Scientist: The surface this nanobody covers is a stretch of strands where acidic and hydrophobic side chains lie together, with helices alongside. It belongs to a TIR domain-containing protein from Pseudomonas.

The target sequence is: MRNPARQPYLPGMATKEFIEQISAVFIFTVNYSPVLEVRMRNGDVFEEAGSWDHVSTVHKDLLRCSSLVLILPRTRLAVNPADIESLTLELAGGLPVLVVAMAADARYRVRADYEPEGAKGVYHSMGALLEALQ

The starting binder is: DVQLVESGGGLVQAGGSLRLSCAASGFTLSTASMYWGRQAPGKGREWVSDIMGVTGRTYYASSVKGRFTISRDNAKNTLYLQMNNLKPEDTALYYCVKKGKLFSPDGVDVWGQGTQVTVSS

Here is the predicted structure of the unmutated complex.
């Protein structure tokens, strides 16, 4: 048997239509095992555990096939700009926090005190989202 | 062999409460992501709430958040939906659903037959 090409499997939909309806994707861990979370614009949620190789490959493929914008590199959180309800820049202790509110009540915070580059990281994420919204 | 049997529906006055049950067989409930869906007369199916099999995290549609609570009892292999402060717009046939995996060829949702909830004003 020859080695098959790696492809994501997206049941129940044509791949393009499904991907366009993604609101956000990210990776977290439960007991050292990675979990891919996919949030849909309609509020549906998929959480699937797998190997790091598998989860990372699916995440990468989803970003390549979509308009998702990476805004939190550590959790690999990427959001669909078309699903953004508001972008708000807040100050917490004098440091900027970008609040990204999605249509399905999800809110994500890009925090200067958490970002590796501090406030610069916050403004980078804001700029990337504003550019994608044009 | 996967079977989902809903129960606990009925007629209730607005402001009342009801708890739905979903008895699962043919699989271990805690290994699968599960959700409640509903279908009001003359409308399409609507997602209500889910619980993730891996994390146990719960999520809610905005129309029911703060009023409905999804839970499970792993010893009884049973999923629940506690519905409080019921409104006439909650009137629907409520379905228990085993969510299909997104990245598997076996990723087909499995639906129960449903239990009717009717909220009178």
């Amino acid at each position: 048997m020859r080695n098959p090409a790696r492809q994501p499997y997206l049941p129940g939909m044509a791949t393009k239509e499904f991907i366009e309806q993604i609101s956000a994707v990210f990776i977290f861990t439960v007991n050292y095992s990675p979990v891919l979370e996919v949030r849909m614009r309609n509020g549906d949620v998929f959480e699937e555990a797998g190997s790091w190789d598998h989860v990372s490959t699916v995440h990468k493929d989803l970003l390549r096939c979509s308009s998702l914008v990476l805004i939190l590199p550590r959790t690999r959180l990427a959001v669909n700009p078309a699903d953004i309800e508001s972008l708000t820049l807040e100050l917490a202790g004098g440091l900027p926090v970008l609040v990204v509110a999605m249509a399905a009540d999800a809110r994500y915070r890009v925090r200067a005190d958490y970002e590796p580059e501090g406030a610069k990281g916050v403004y980078h994420s804001m700029g990337a989202l504003l550019e994608a919204l044009q | 062999d996967v079977q989902l049997v809903e129960s606990g529906g009925g007629l209730v006055q607005a402001g009342g409460s009801l708890r739905l049950s979903c008895a699962a067989s043919g699989f271990t409930l805690s290994t699968a992501s599960m959700y409640w869906g509903r279908q009001a007369p003359g409308k399409g199916r609507e997602w209500v709430s889910d619980i993730m099999g891996v994390t146990g995290r719960t999520y809610y549609a905005s129309s029911v958040k703060g009023r409905f609570t999804i839970s499970r009892d792993n010893a009884k292999n049973t999923l629940y939906l506690q519905m409080n402060n019921l409104k006439p717009e909650d009137t629907a046939l409520y379905y228990c659903v085993k969510k299909g995996k997104l990245f598997s060829p076996d990723g087909v949702d499995v639906w129960g037959q449903g239990t009717q909830v009717t909220v009178s004003s």

How do they meet?

Colleague: The binder's CDR2 lies over target Val45 and Glu47, while CDR3 reaches target Asp44, Phe46 and Glu48. All the structures and binding effects we discuss are computed, not measured.

Scientist: What would you expect the binder mutation L102F to do to binding strength?

Colleague: Probably nothing, so the starting design remains the parent, the one we build on. In CDR3, Leu102 rests against target Phe18, Val38 and Phe46. The phenylalanine keeps Phe18 and a backbone hydrogen bond to target Glu48, but trades Val38 and Phe46 for Gln7. The binder shifts, gaining CDR2 contacts while its Lys99 loses a salt bridge to target Asp44. The gains and losses may cancel.

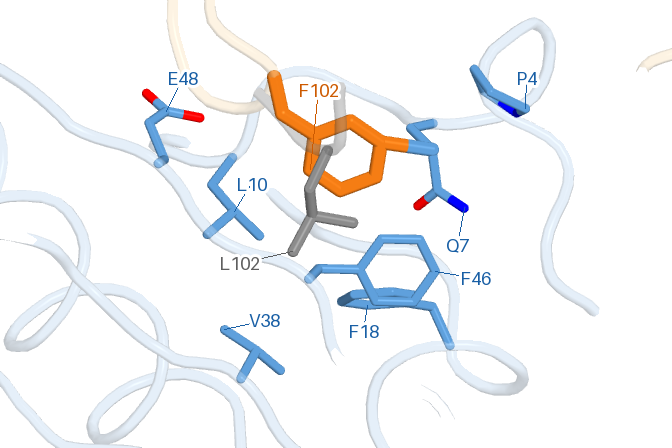
L102F near target Phe18, Val38 and Phe46, with the old side chain gray, the new one orange and target residues blue. Each close-up shows one of several predicted models, with close polar atoms joined by dashes; the text counts only contacts that most of the models share.

Scientist: Does the M52K variant improve binding?

Colleague: No, it is a predicted regression. Met52 in CDR2 lies against target Val45 and Glu47, and with lysine the binder has no reliable placement. Lysine might seem to suit the glutamate, but putting a charge against the valine probably costs more than it returns.

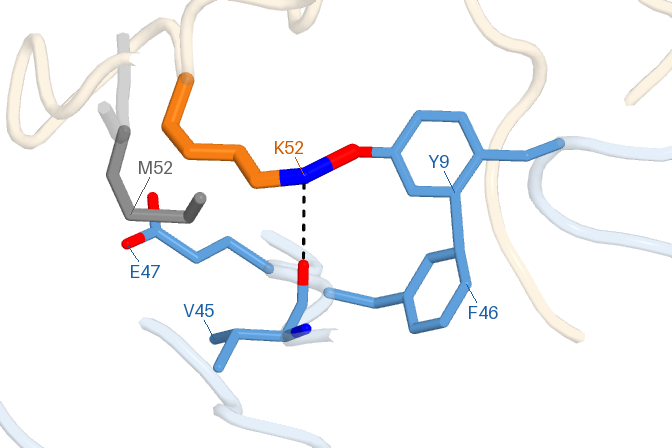
M52K beside target Val45, Phe46 and Glu47.

Scientist: Any binding penalty from Y59N?

Colleague: None is predicted, and no bonus either. Tyr59 in CDR2 leans on target Val45, whereas the smaller asparagine only grazes target Arg2. The binder moves and loses its salt bridge to target Asp44, but its Lys101 gains contacts with target Glu48 and the Ala49 backbone, which may compensate. The parent stays.

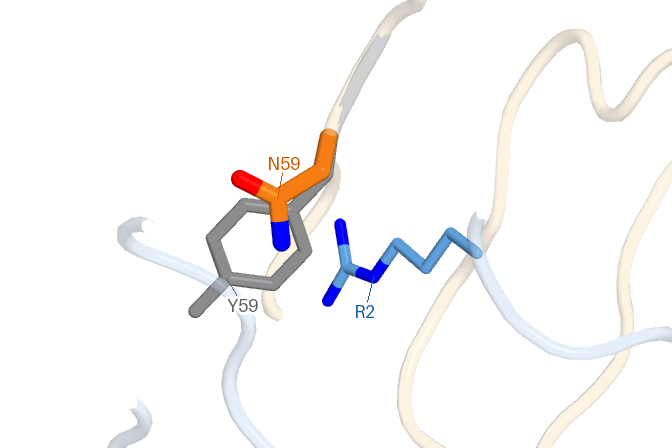
Y59N near target Arg2, with the old binder laid onto the new pose.

Scientist: What should K101G do to binding?

Colleague: Probably weaken it. Lys101 in CDR3 only brushes target Glu48, yet the glycine variant finds no convincing fit. So light a contact hardly explains that. Perhaps the positive charge helps near this acidic surface, or glycine loosens the loop.

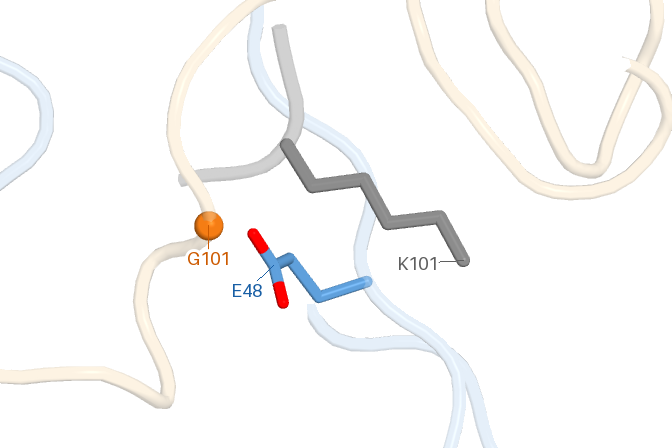
K101G beside target Glu48.

Scientist: Is T55N with K101A an improvement?

Colleague: No, predicted binding falls. Thr55 in CDR2 sits against target Phe28 and hydrogen-bonds to target Glu47. Asparagine lacks its methyl group, and alanine removes the charge near target Glu48. The binder's position becomes uncertain, and I can't separate the two effects.

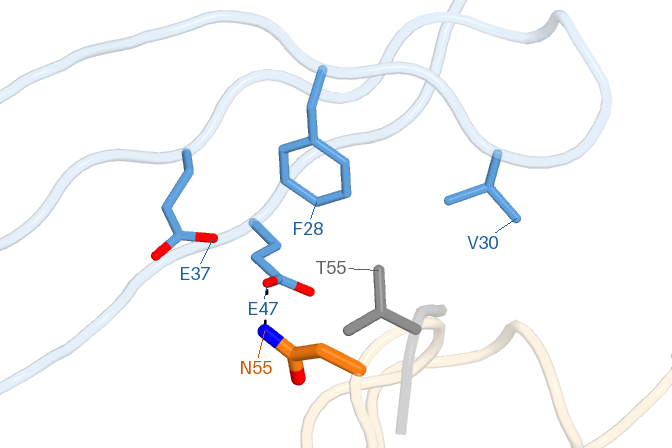
T55N near target Phe28 and Glu47.

Scientist: Is there a cost to R57F with Y59R?

Colleague: Yes, a predicted penalty. In the parent's CDR2, Arg57 forms a salt bridge with target Glu37 and Tyr59 covers target Val45. The variant still offers an arginine and a ring, but docks unreliably. With their places exchanged, each plausibly faces an unsuitable partner.

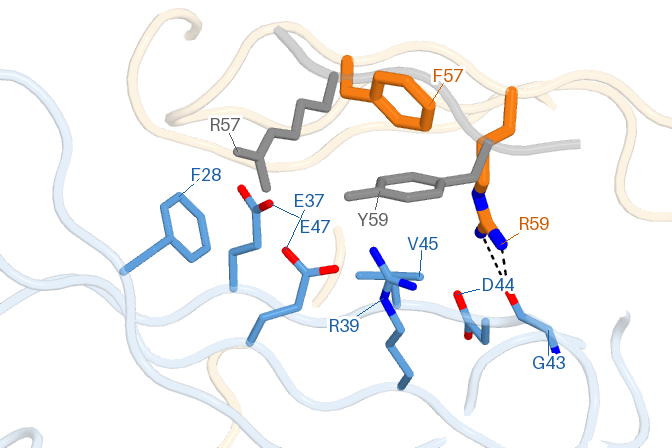
R57F and Y59R near target Glu37, Asp44 and Val45.

Scientist: How would you expect G107V to affect binding?

Colleague: It probably weakens it. Gly107 in CDR3 has no lasting contact with the target, so lost contacts can't explain why the variant fails to settle. A branched side chain may distort the loop.

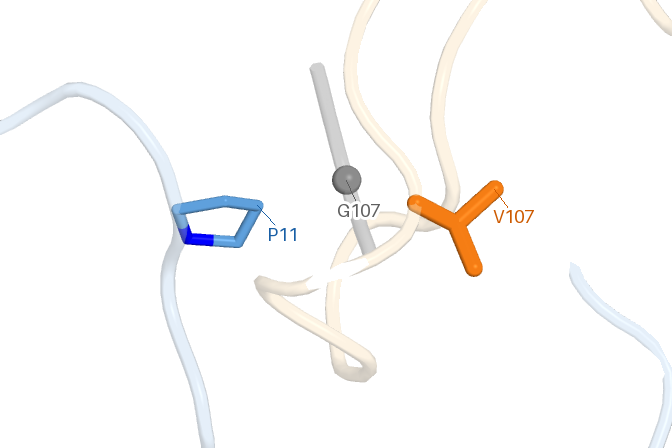
G107V near target Pro11, with the variant laid onto the earlier design's pose.

Scientist: Does K101H make a better binder?

Colleague: No, the prediction is a step backward. Histidine replaces the lysine at the edge of target Glu48, and no clear binding arrangement emerges. It is shorter and mostly neutral, so together with the glycine result it suggests that lysine's reach or charge matters.

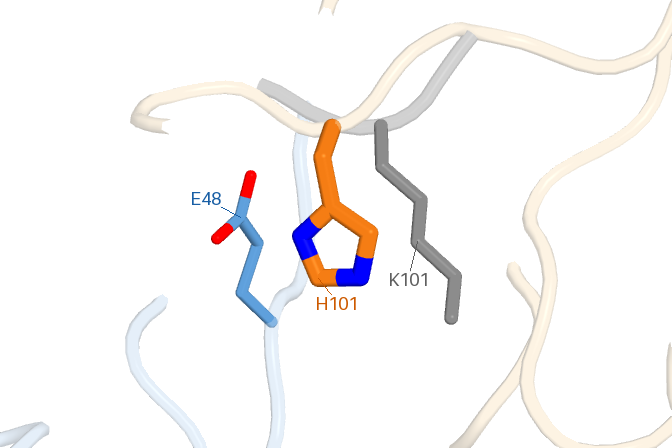
K101H beside target Glu48.

Scientist: Any penalty from T28S with G107S?

Colleague: Neither a penalty nor a bonus is predicted, so the parent is unchanged. These positions, in CDR1 and CDR3, make no persistent target contact before or after. Binder position 107 apparently accommodates a small serine more easily than valine.

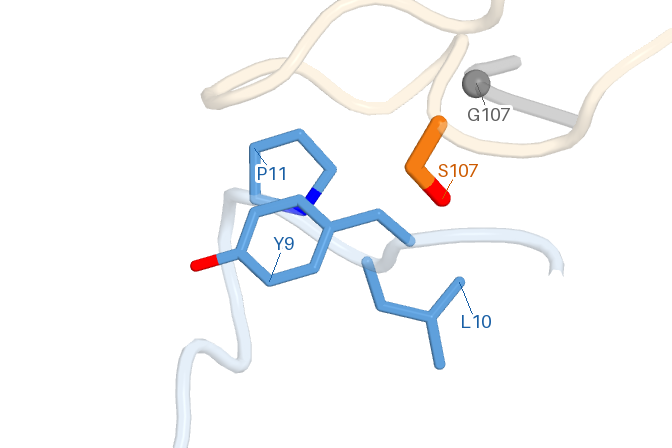
G107S near target Tyr9, Leu10 and Pro11.

Scientist: What do you expect from V54T?

Colleague: Probably much stronger binding, and this variant becomes the parent. Val54 in CDR2 touches target Val30. Threonine has nearly the same shape, but swaps a methyl for a hydroxyl and hydrogen-bonds to target Glu47. The binder's framework Trp47 also comes against target Asn42 and Asp44, hydrogen-bonding to the latter. The gain may reflect both the polar match and the broader interface.

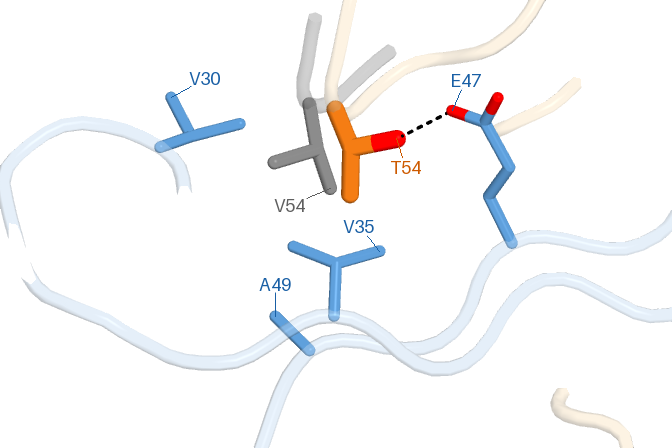
V54T near target Val30, Val35 and Glu47.

Scientist: Does T54H with S104W improve on that?

Colleague: No, it is a large predicted regression. It removes the threonine that bonds to target Glu47 and puts tryptophan where CDR3's Ser104 just skims target Tyr9. No dependable complex results. Either ring could crowd the interface, but neither is tested alone.

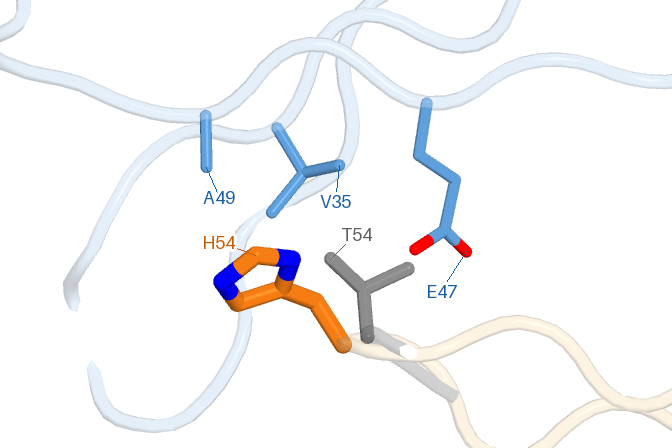
T54H near target Val35, Glu47 and Ala49.

Scientist: Does Y35K with M52L carry a penalty?

Colleague: None; it's a predicted bonus, and both mutations join the parent. Tyr35 in CDR1 has no stable target contact, whereas lysine forms a salt bridge with target Asp44. Leu52 preserves methionine's packing against target Val45 and Glu47. The binder shifts, bringing its Asp50 into a hydrogen bond with the target Val45 backbone, and its Val108 and Asp109 onto target Gly12 and Met13, although its Leu102 leaves target Phe46. The salt bridge is an appealing explanation, but the credit belongs to the pair.

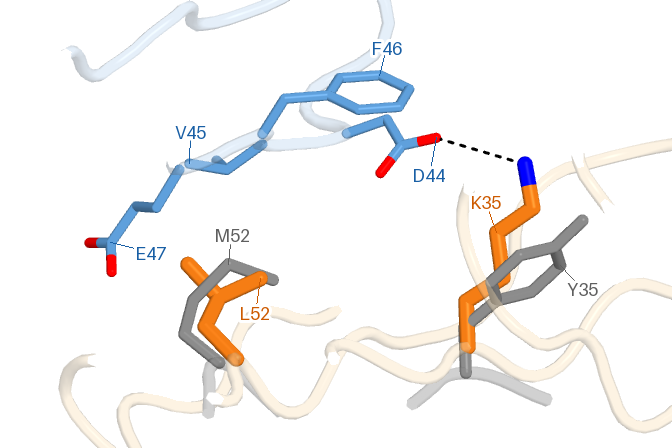
Y35K and M52L near target Asp44, Val45 and Glu47.

Scientist: What would L102Y do to binding strength?

Colleague: Probably reduce it. Binder Leu102 now rests on target Phe18. Tyrosine keeps the backbone bond to target Glu48 but lies against Glu48 and Val58 instead, and binder Val108 loses target Gly12. Its hydroxyl may be unwelcome in the hydrophobic patch around target Phe18.

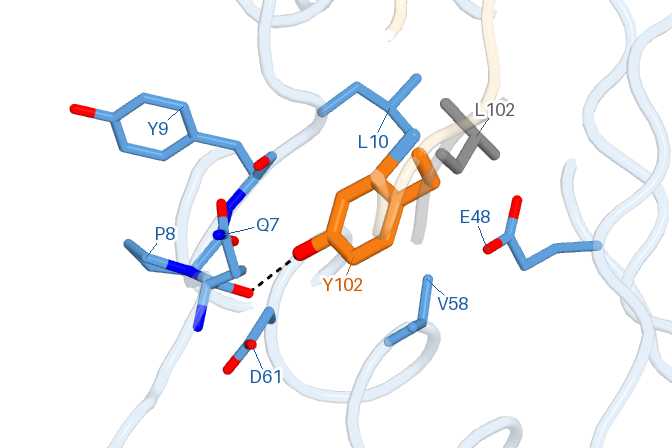
L102Y near target Glu48, Val58 and Asp61.

Scientist: Is L102F an improvement on the present parent?

Colleague: Yes, a predicted improvement, and it is carried forward. Where leucine meets target Phe18, phenylalanine nestles among target Met13, Phe18, Val38, Phe46, Val58 and Leu62, keeping the backbone bond to Glu48. The same mutation makes no real difference in the starting design, so the intervening changes presumably position the ring to fill this pocket.

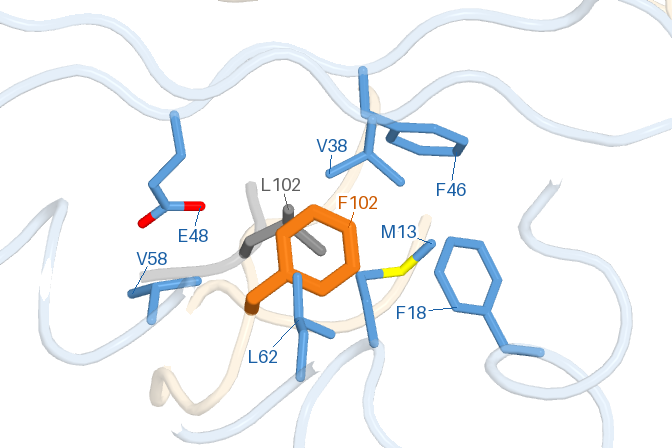
L102F among target Met13, Phe18, Val38, Phe46, Val58 and Leu62.

Scientist: Any binding penalty from K99F with K101N?

Colleague: Yes, a heavy one is predicted. Binder Lys99 pairs with target Asp44, hydrogen-bonds to the Val45 backbone and lies along Phe46. Binder Lys101 now rests on target Glu48 and bonds backbone to backbone with target Met13. The variant cannot be placed with confidence. Phenylalanine can't reproduce lysine's polar bonds, and losing both charges probably hurts on this acidic surface, though each mutation's share is unknown.

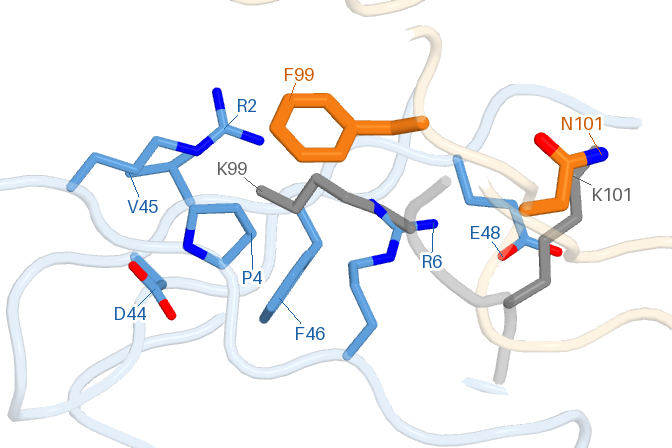
K99F and K101N near target Asp44, Val45, Phe46 and Glu48.

Scientist: Which design is best overall?

Colleague: The one carrying Y35K, M52L, V54T and L102F. It is predicted to bind far better than the start, with a confidently modelled interface.

Its sequence is: DVQLVESGGGLVQAGGSLRLSCAASGFTLSTASMKWGRQAPGKGREWVSDILGTTGRTYYASSVKGRFTISRDNAKNTLYLQMNNLKPEDTALYYCVKKGKFFSPDGVDVWGQGTQVTVSS

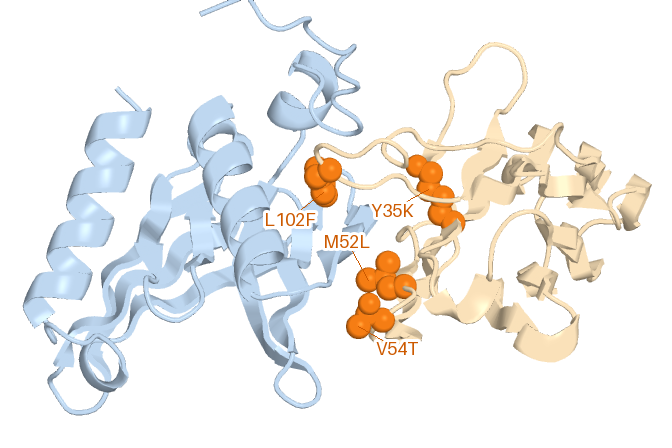
The final complex, with the target pale blue, the binder pale orange and side chains that differ from the start as orange spheres.

Scientist: So what does this target want from a binder?

Colleague: The predictions favor partners for its acidic strand residues: binder Lys35, Lys99 and Trp47 around target Asp44, binder Arg57 at target Glu37, and binder Thr55 at target Glu47. Threonine is also strongly favored at binder position 54, although its own bond to Glu47 isn't evident in the final complex. For the hydrophobic parts, binder Leu52 and Tyr59 cover target Val45, binder Phe102 fills the pocket by target Phe18, and binder Phe103 lies against target Val58 and Leu62.

They disfavor lysine at binder position 52, tyrosine at 102, valine at 107 and the tested replacements for Lys101. On the evidence of paired mutations only, they also disfavor bulky rings at 54 and 104, exchanging charge and ring at 57 and 59, and removing the lysines at 99 and 101 together.